A phenylalanine at the end of a helix, flanked by a glutamate and a glycine, is the landmark of this site on a cyanobacterial acyl carrier protein. The binder is a nanobody. All structures and binding effects described here come from computation, not from measurement.

Target: MNTFESIQNTIYDVILMVIPYIEPEELQEDTDIFSLGLDSVNAMRLILHLQTEFGIGFGTADINFENFKTIANIARTVEQKVMLEMVSV

Starting nanobody: QVQLQESGGGLVQAGGSLRLSCKASGIILSRFVNTWYRQAPGKERELVALILRRGIIITVDSVKGRFTISRDNVQNTVYLEMNNLKPEDTAVYYCNAKDGALGLDYWGQGTQVTVSS

Backbone model:
């Protein structure tokens, strides 16, 4: 399993934990998670869990509908933040 | 008090190997993302490798296949095993532990690695 797939799998697990009423088969890498009922409270929980699991901080520019719409988009954002954290420290 | 202490640096000839250690006190390393950074003279600090809380490893391309990060939870220690060392690997190596949600960011003092040709 490559690094990007491992990031995606972690995000998948976090989403199922945060939105427990999602059927696992409903959630794929390109599924619009807001259409599955991600509300503002659970979106904040998702952000906090991702920051803990990946050791990153999301800024205001990172937190938007497009970046958090799908597992694939979240994974791309996370990968970018992980790589960019070396510059900010 | 939280302390990260790197060790294992030194002088080695090109092609050689070293293992760096980062022992922590005051925190449990496995609850953090653990990262090795390096900084050569006159250069910006750069990521070398990291290990996530779940054990997923990310290694930068320049050292992939030569450097291996690992974590020993019993010893509360993170390692960087460095093989086939090159002069461009010469740098001070820093251990780091981060929790992004809590804004925690702990650093060691660094250990010098010098690779002669």
């Amino acid at each position: 399993m490559n690094t990007f797939e491992s990031i995606q799998n972690t995000i998948y697990d976090v989403i199922l934990m945060v939105i427990p009423y999602i059927e696992p088969e409903e959630l794929q890498e390109d599924t619009d998670i807001f259409s599955l009922g991600l509300d503002s409270v659970n979106a904040m929980r998702l952000i906090l869990h991702l920051q803990t699991e990946f050791g990153i901080g999301f800024g205001t520019a990172d937190i938007n509908f497009e970046n958090f719409k799908t597992i694939a988009n979240i994974a791309r954002t996370v990968e970018q933040k992980v790589m960019l954290e070396m510059v900010s420290v | 008090q939280v302390q990260l202490q790197e060790s294992g640096g030194g002088l080695v000839q090109a092609g050689g190997s070293l293992r760096l250690s980062c022992k922590a006190s005051g925190i449990i390393l496995s609850r953090f993302v653990n990262t090795w950074y390096r900084q050569a003279p006159g250069k910006e600090r750069e990521l070398v490798a990291l290990i996530l809380r779940r054990g997923i490893i990310i290694t930068v391309d320049s050292v992939k296949g030569r450097f291996t990060i690992s974590r020993d939870n019993v010893q509360n220690t993170v390692y960087l095993e460095m093989n086939n060392l090159k002069p461009e690997d010469t740098a001070v190596y820093y251990c780091n532990a981060k929790d992004g949600a809590l804004g925690l960011d702990y650093w060691g003092q660094g250990t010098q690695v010098t690779v002669s040709s």

Numbering runs sequentially along each chain rather than following an antibody scheme, and mutations are always the binder's. At the start, the binder's V33 and L52 rest against that phenylalanine, the target's F54, while CDR2 arginines pair with nearby acidic residues.

Do L52I and R53K disrupt the binder's association with the target? In CDR2, L52 lies against the target's F54, while R53 touches its T52 and forms a salt bridge with its E53. Yes, association is predicted to suffer, and the starting design remains the running best. The mutant has no reliable modelled position on the target. Both mutations look conservative, but isoleucine branches closer to the backbone and lysine lacks arginine's broad, flat tip, so either could spoil the fit.

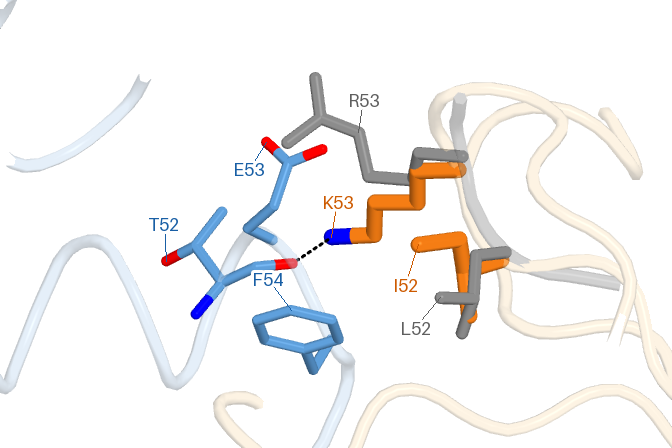
R53K and L52I beside the target's T52, E53 and F54, with old side chains gray, new ones orange and target residues blue. Each close-up shows one of several predicted models, with close polar atoms joined by dashes; the text counts only contacts that most of the models share.

Where does the mutant with I56L and G100S stand relative to the running best? I56 in CDR2 brushes the target's S6 and T10, and G100 in CDR3 grazes its Q51, G55 and I56. It falls far behind in predicted binding, with no trustworthy placement. Light contact need not mean spare room: glycine may allow a close approach or a backbone bend that serine cannot, although I56L could also be responsible.

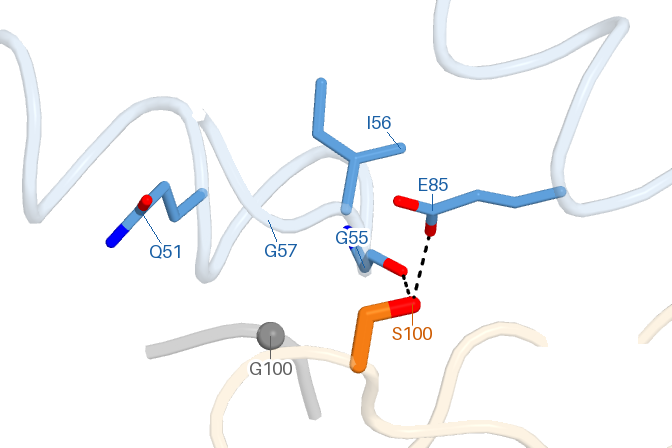
G100S near the target's Q51, G55, I56 and E85.

Is the mutant with L52Q and D105Y worse at binding than the running best? L52 sits on the target's F54, whereas D105 in CDR3 makes no lasting target contact. Yes, it is predicted to be worse, and its binding arrangement is uncertain. A polar amide is probably a poor substitute for leucine against an aromatic ring, though the tyrosine's share cannot be separated.

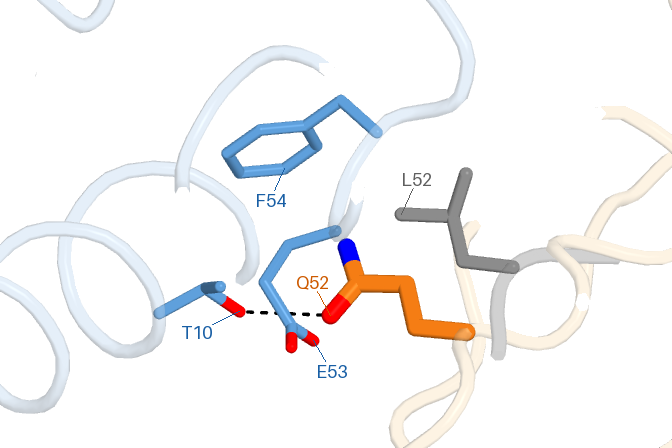
L52Q beside the target's T10, E53 and F54.

Could R54H and I56H give the binder a tighter hold? R54 in CDR2 forms salt bridges with the target's D13 and E53, and its neighbour I56 lightly meets the target's S6 and T10. No, the predicted hold is far looser, and no dependable complex emerges. Histidine is shorter than arginine and mostly uncharged at neutral pH, so it probably cannot link those acidic side chains.

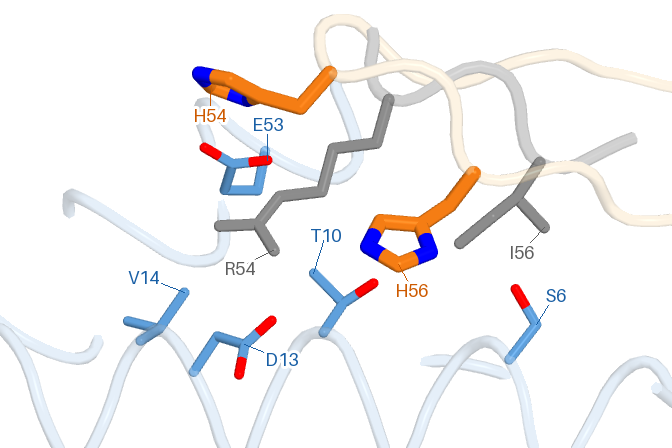
R54H and I56H near the target's S6, T10, D13 and E53.

Do L50I and K98R disrupt association? L50 in CDR2 just reaches the target's V82, and K98 in CDR3 skims its G55. No, association is predicted to improve, and this mutant becomes the running best. I50 now rests on the target's M86, and R98 lies against both G55 and M86. Arginine keeps the positive charge while offering a longer, flatter surface, which may fill this space better, but either mutation could supply the gain.

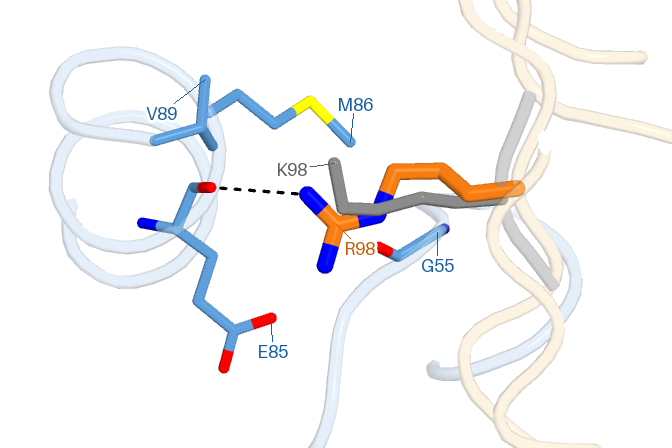
K98R near the target's G55, E85, M86 and V89.

Where does the mutant with R54T and G100R stand? In the running best, R54 leans on the target's T10 while bridging its D13 and E53, and G100 sits lightly by its Q51, G55 and I56. Predicted binding lands far behind, without a credible docking position. Threonine cannot form salt bridges, and an arginine in place of glycine may crowd the CDR3 loop.

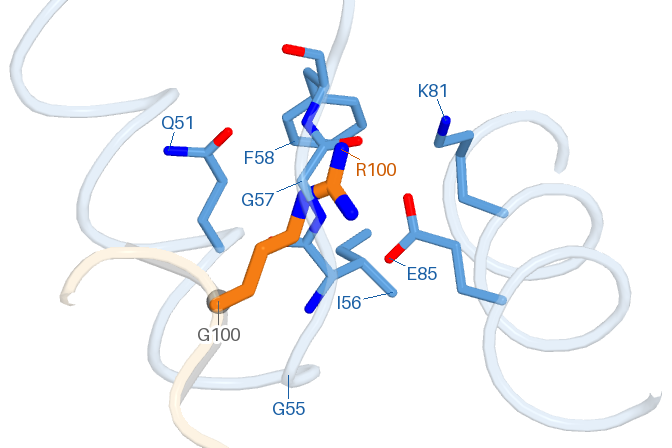
G100R, with the mutant laid onto the earlier design's pose, near the target's Q51, G55, I56 and E85.

Is the mutant with R54F and I56V worse at binding? R54 holds the same salt bridges, and the binder's I56 now rests on the target's S6. Yes, it is computed to be worse. The new phenylalanine lies against the target's T10, V14 and E53, and the valine still meets S6, but the salt bridges are gone. The framework's R45 also loses touch with the target's V89. Hydrophobic contact seems not to repay the lost charge pairing.

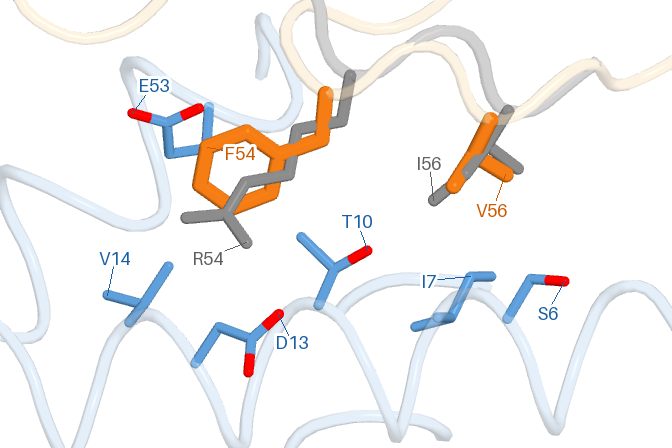
R54F and I56V beside the target's S6, T10, D13, V14 and E53.

Could I56M and R98I tighten the hold? The binder's I56 contacts the target's S6, and R98 lies across its G55 and M86. No, the hold is expected to be much looser, and the mutant cannot be placed with confidence. Isoleucine lacks arginine's reach and charge, while methionine is more flexible than the residue it replaces. Either difference might matter.

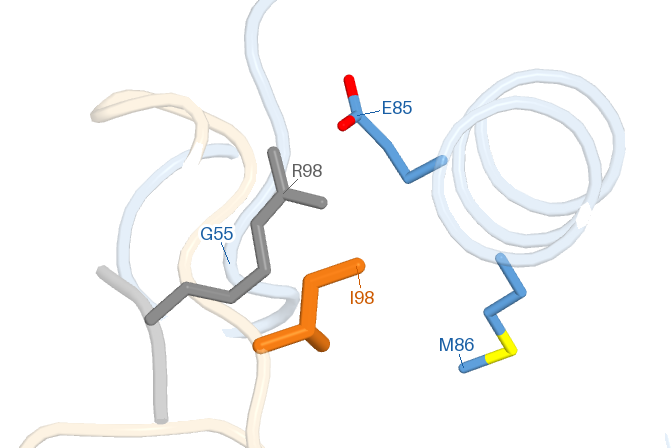
R98I near the target's G55, E85 and M86.

Do I50L and L52F disrupt association? In CDR2, I50 rests on the target's M86 and L52 on its F54. No, predicted association is stronger, and this mutant takes over as the running best, keeping R98. The restored L50 only brushes V82 and M86, but F52 contacts both the target's F54 and its V82. The larger ring plausibly spans a hydrophobic patch that leucine only partly covered, though the mutations were not tested apart.

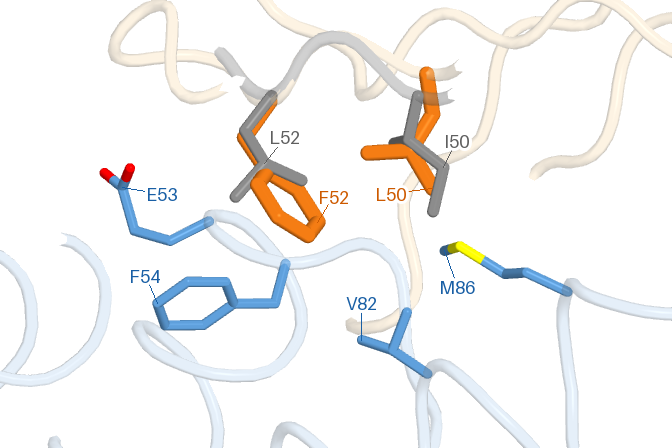
L52F and I50L beside the target's E53, F54, V82 and M86.

Where does the mutant with V33I and I57F stand? V33 in CDR1 sits against the target's F54 and G55, and I57 in CDR2 grazes its T3. It trails the running best by a wide margin in predicted binding. Yet I33 additionally reaches the target's M86, F57 makes a backbone hydrogen bond to its T3, and the binder's R53 and G100 gain hydrogen bonds too. The binder's A101 does slip off the target's T52, but the contacts do not explain so large a drop.

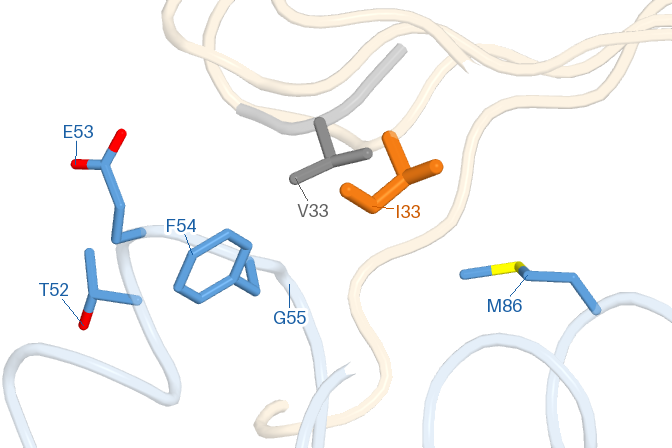
V33I beside the target's F54, G55 and M86.

Is the mutant with R31D and D105N worse at binding? Neither R31 in CDR1 nor D105 in CDR3 touches the target consistently. No, it is predicted to be better, and both mutations join the running best. The new side chains make no steady target contact either, so direct interactions cannot account for the gain. An effect on loop shape or charge distribution is possible.

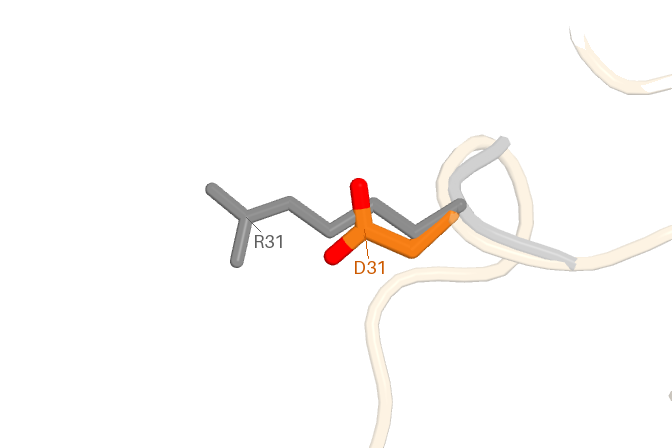
R31D, with no target residue close enough to be drawn.

Could V33L and R54L give a tighter hold? V33 lies on the target's F54 and G55, while R54 contacts its T10 and pairs with its D13 and E53. No, the modelled hold is far looser. L33 only skims its former partners, and L54 touches E53 with no salt bridge. Although G100 gains a backbone hydrogen bond to the target's G55, the framework's E44 and R45 lose theirs to its S88 and V89. Lost charge pairing and a poorer fit at position 33 may both contribute.

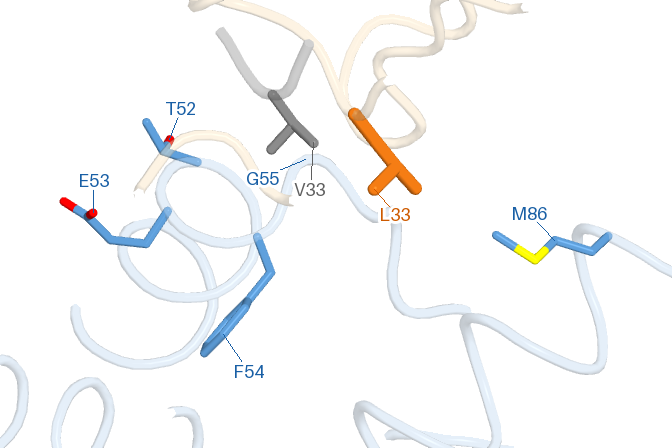
V33L near the target's F54, G55 and M86.

Do L50Y and I58L disrupt association? In CDR2, L50 lightly touches the target's V82 and M86, and I58 sits on its T3. Yes, association is predicted to weaken greatly. L58 keeps the T3 contact, while Y50 only grazes V82. The framework's E44, R45 and L47 lose their hydrogen bonds to the target's S88, V89 and V87, respectively. Bulky tyrosine may shift the binder enough to release this tail of the target.

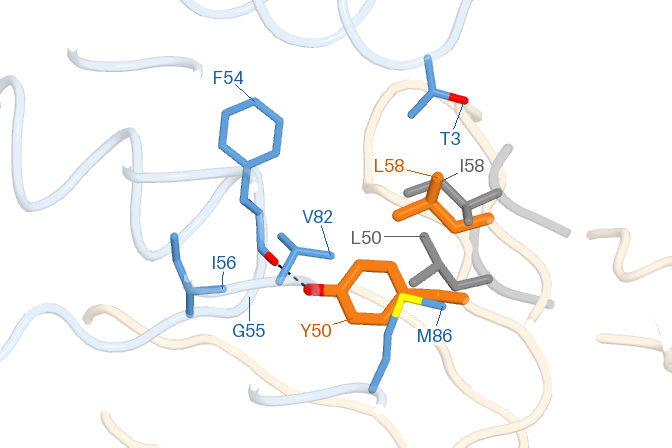
I58L and L50Y near the target's T3, F54, V82 and M86.

Where does the mutant with L50V and R98G stand? L50 brushes the target's V82 and M86, and R98 covers its G55 and M86. It comes out far behind in predicted binding. V50 just reaches M86, and G98 has no stable contact. The binder's V33 leaves the target's G55, and E44 and R45 lose their hydrogen bonds to the tail, although L47 and G100 pick up contacts. Shrinking both side chains probably leaves a gap around the target's M86.

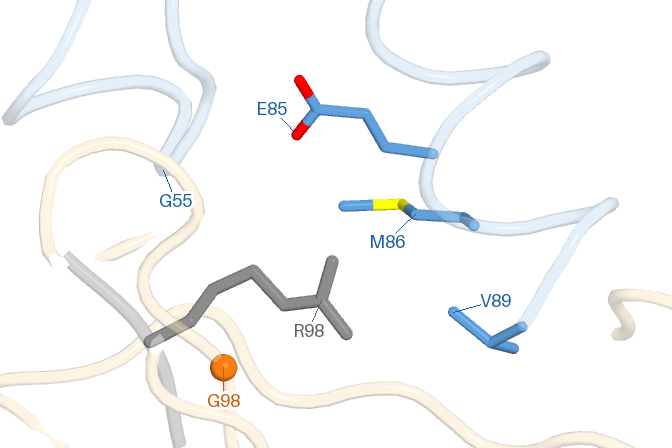
R98G near the target's G55, E85, M86 and V89.

Is the mutant with D99H and G100R worse at binding? In CDR3, D99 hydrogen-bonds to the target's T52, and G100 makes a backbone hydrogen bond with its Q51. Yes, it is predicted to be much worse. H99 loses steady contact, while R100 lies on the target's G55 and I56 and forms a salt bridge with its E85. Meanwhile the binder's V33 leaves the target's F54 and G55, and E44 lets go of its S88. The new salt bridge seems to come at the cost of the surrounding fit.

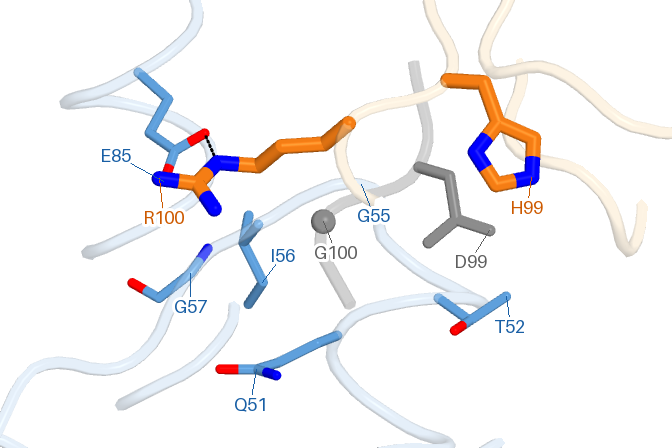
G100R and D99H near the target's Q51, T52, G55, I56 and E85.

Could R98L and G100P tighten the hold? R98 rests on the target's G55 and M86, and the backbone of G100 bonds to its Q51. No, the computed hold is far looser, with no convincing bound arrangement. Leucine is shorter than arginine and uncharged, while proline restricts the backbone and has no amide hydrogen to donate, so either could unsettle CDR3.

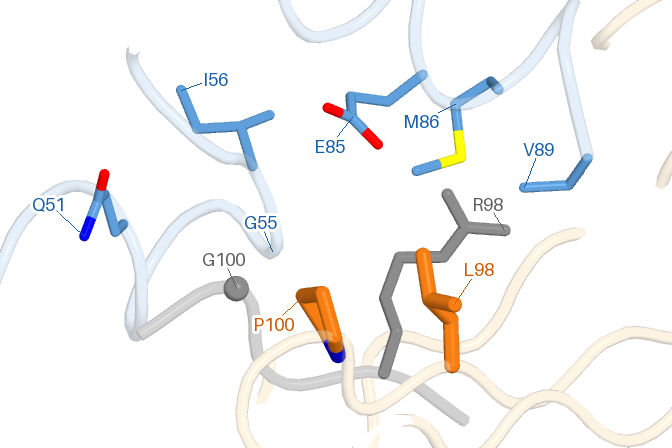
R98L and G100P near the target's Q51, G55, E85 and M86.

The best design overall carries R31D, L52F, K98R and D105N. It is predicted to bind far better than the starting nanobody, and its interface is modelled with confidence.

Final nanobody: QVQLQESGGGLVQAGGSLRLSCKASGIILSDFVNTWYRQAPGKERELVALIFRRGIIITVDSVKGRFTISRDNVQNTVYLEMNNLKPEDTAVYYCNARDGALGLNYWGQGTQVTVSS

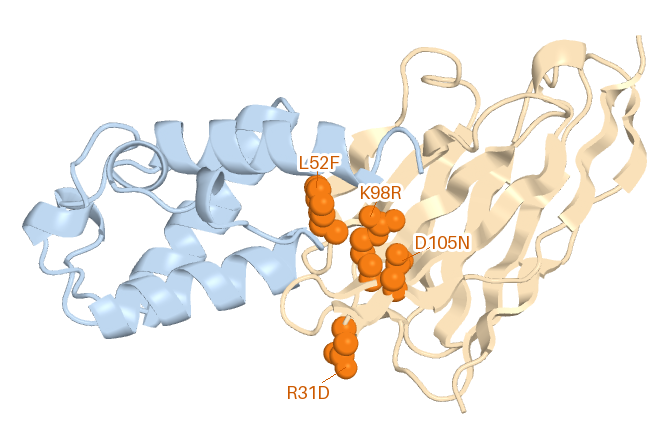
The final complex, with the target pale blue, the binder pale orange and side chains that differ from the start as orange spheres.

What does this target want from a binder? The predictions favor hydrophobic cover for the target's F54, with a compact valine at binder position 33 and a phenylalanine at 52 that also reaches the target's V82. They favor arginines at 53 and 54 facing the target's E53 and D13, and another at 98 lying across its G55 and M86. In CDR3, D99, G100 and A101 fit closely against the target's Q51 and T52, while the binder's I56 and I58 meet its S6 and T3. The framework matters too: the binder's Y37, E44, R45, L47 and W107 hold the target's tail, from M86 to V89, through hydrogen bonds and packing.

The predictions disfavor removing the charge at binder position 54, shortening 98, enlarging 33 or replacing the glycine at 100, and they prefer leucine or isoleucine to tyrosine or valine at 50. Because the mutations came in pairs, these preferences are inferences. An added contact is best judged by whether the rest of the interface survives it.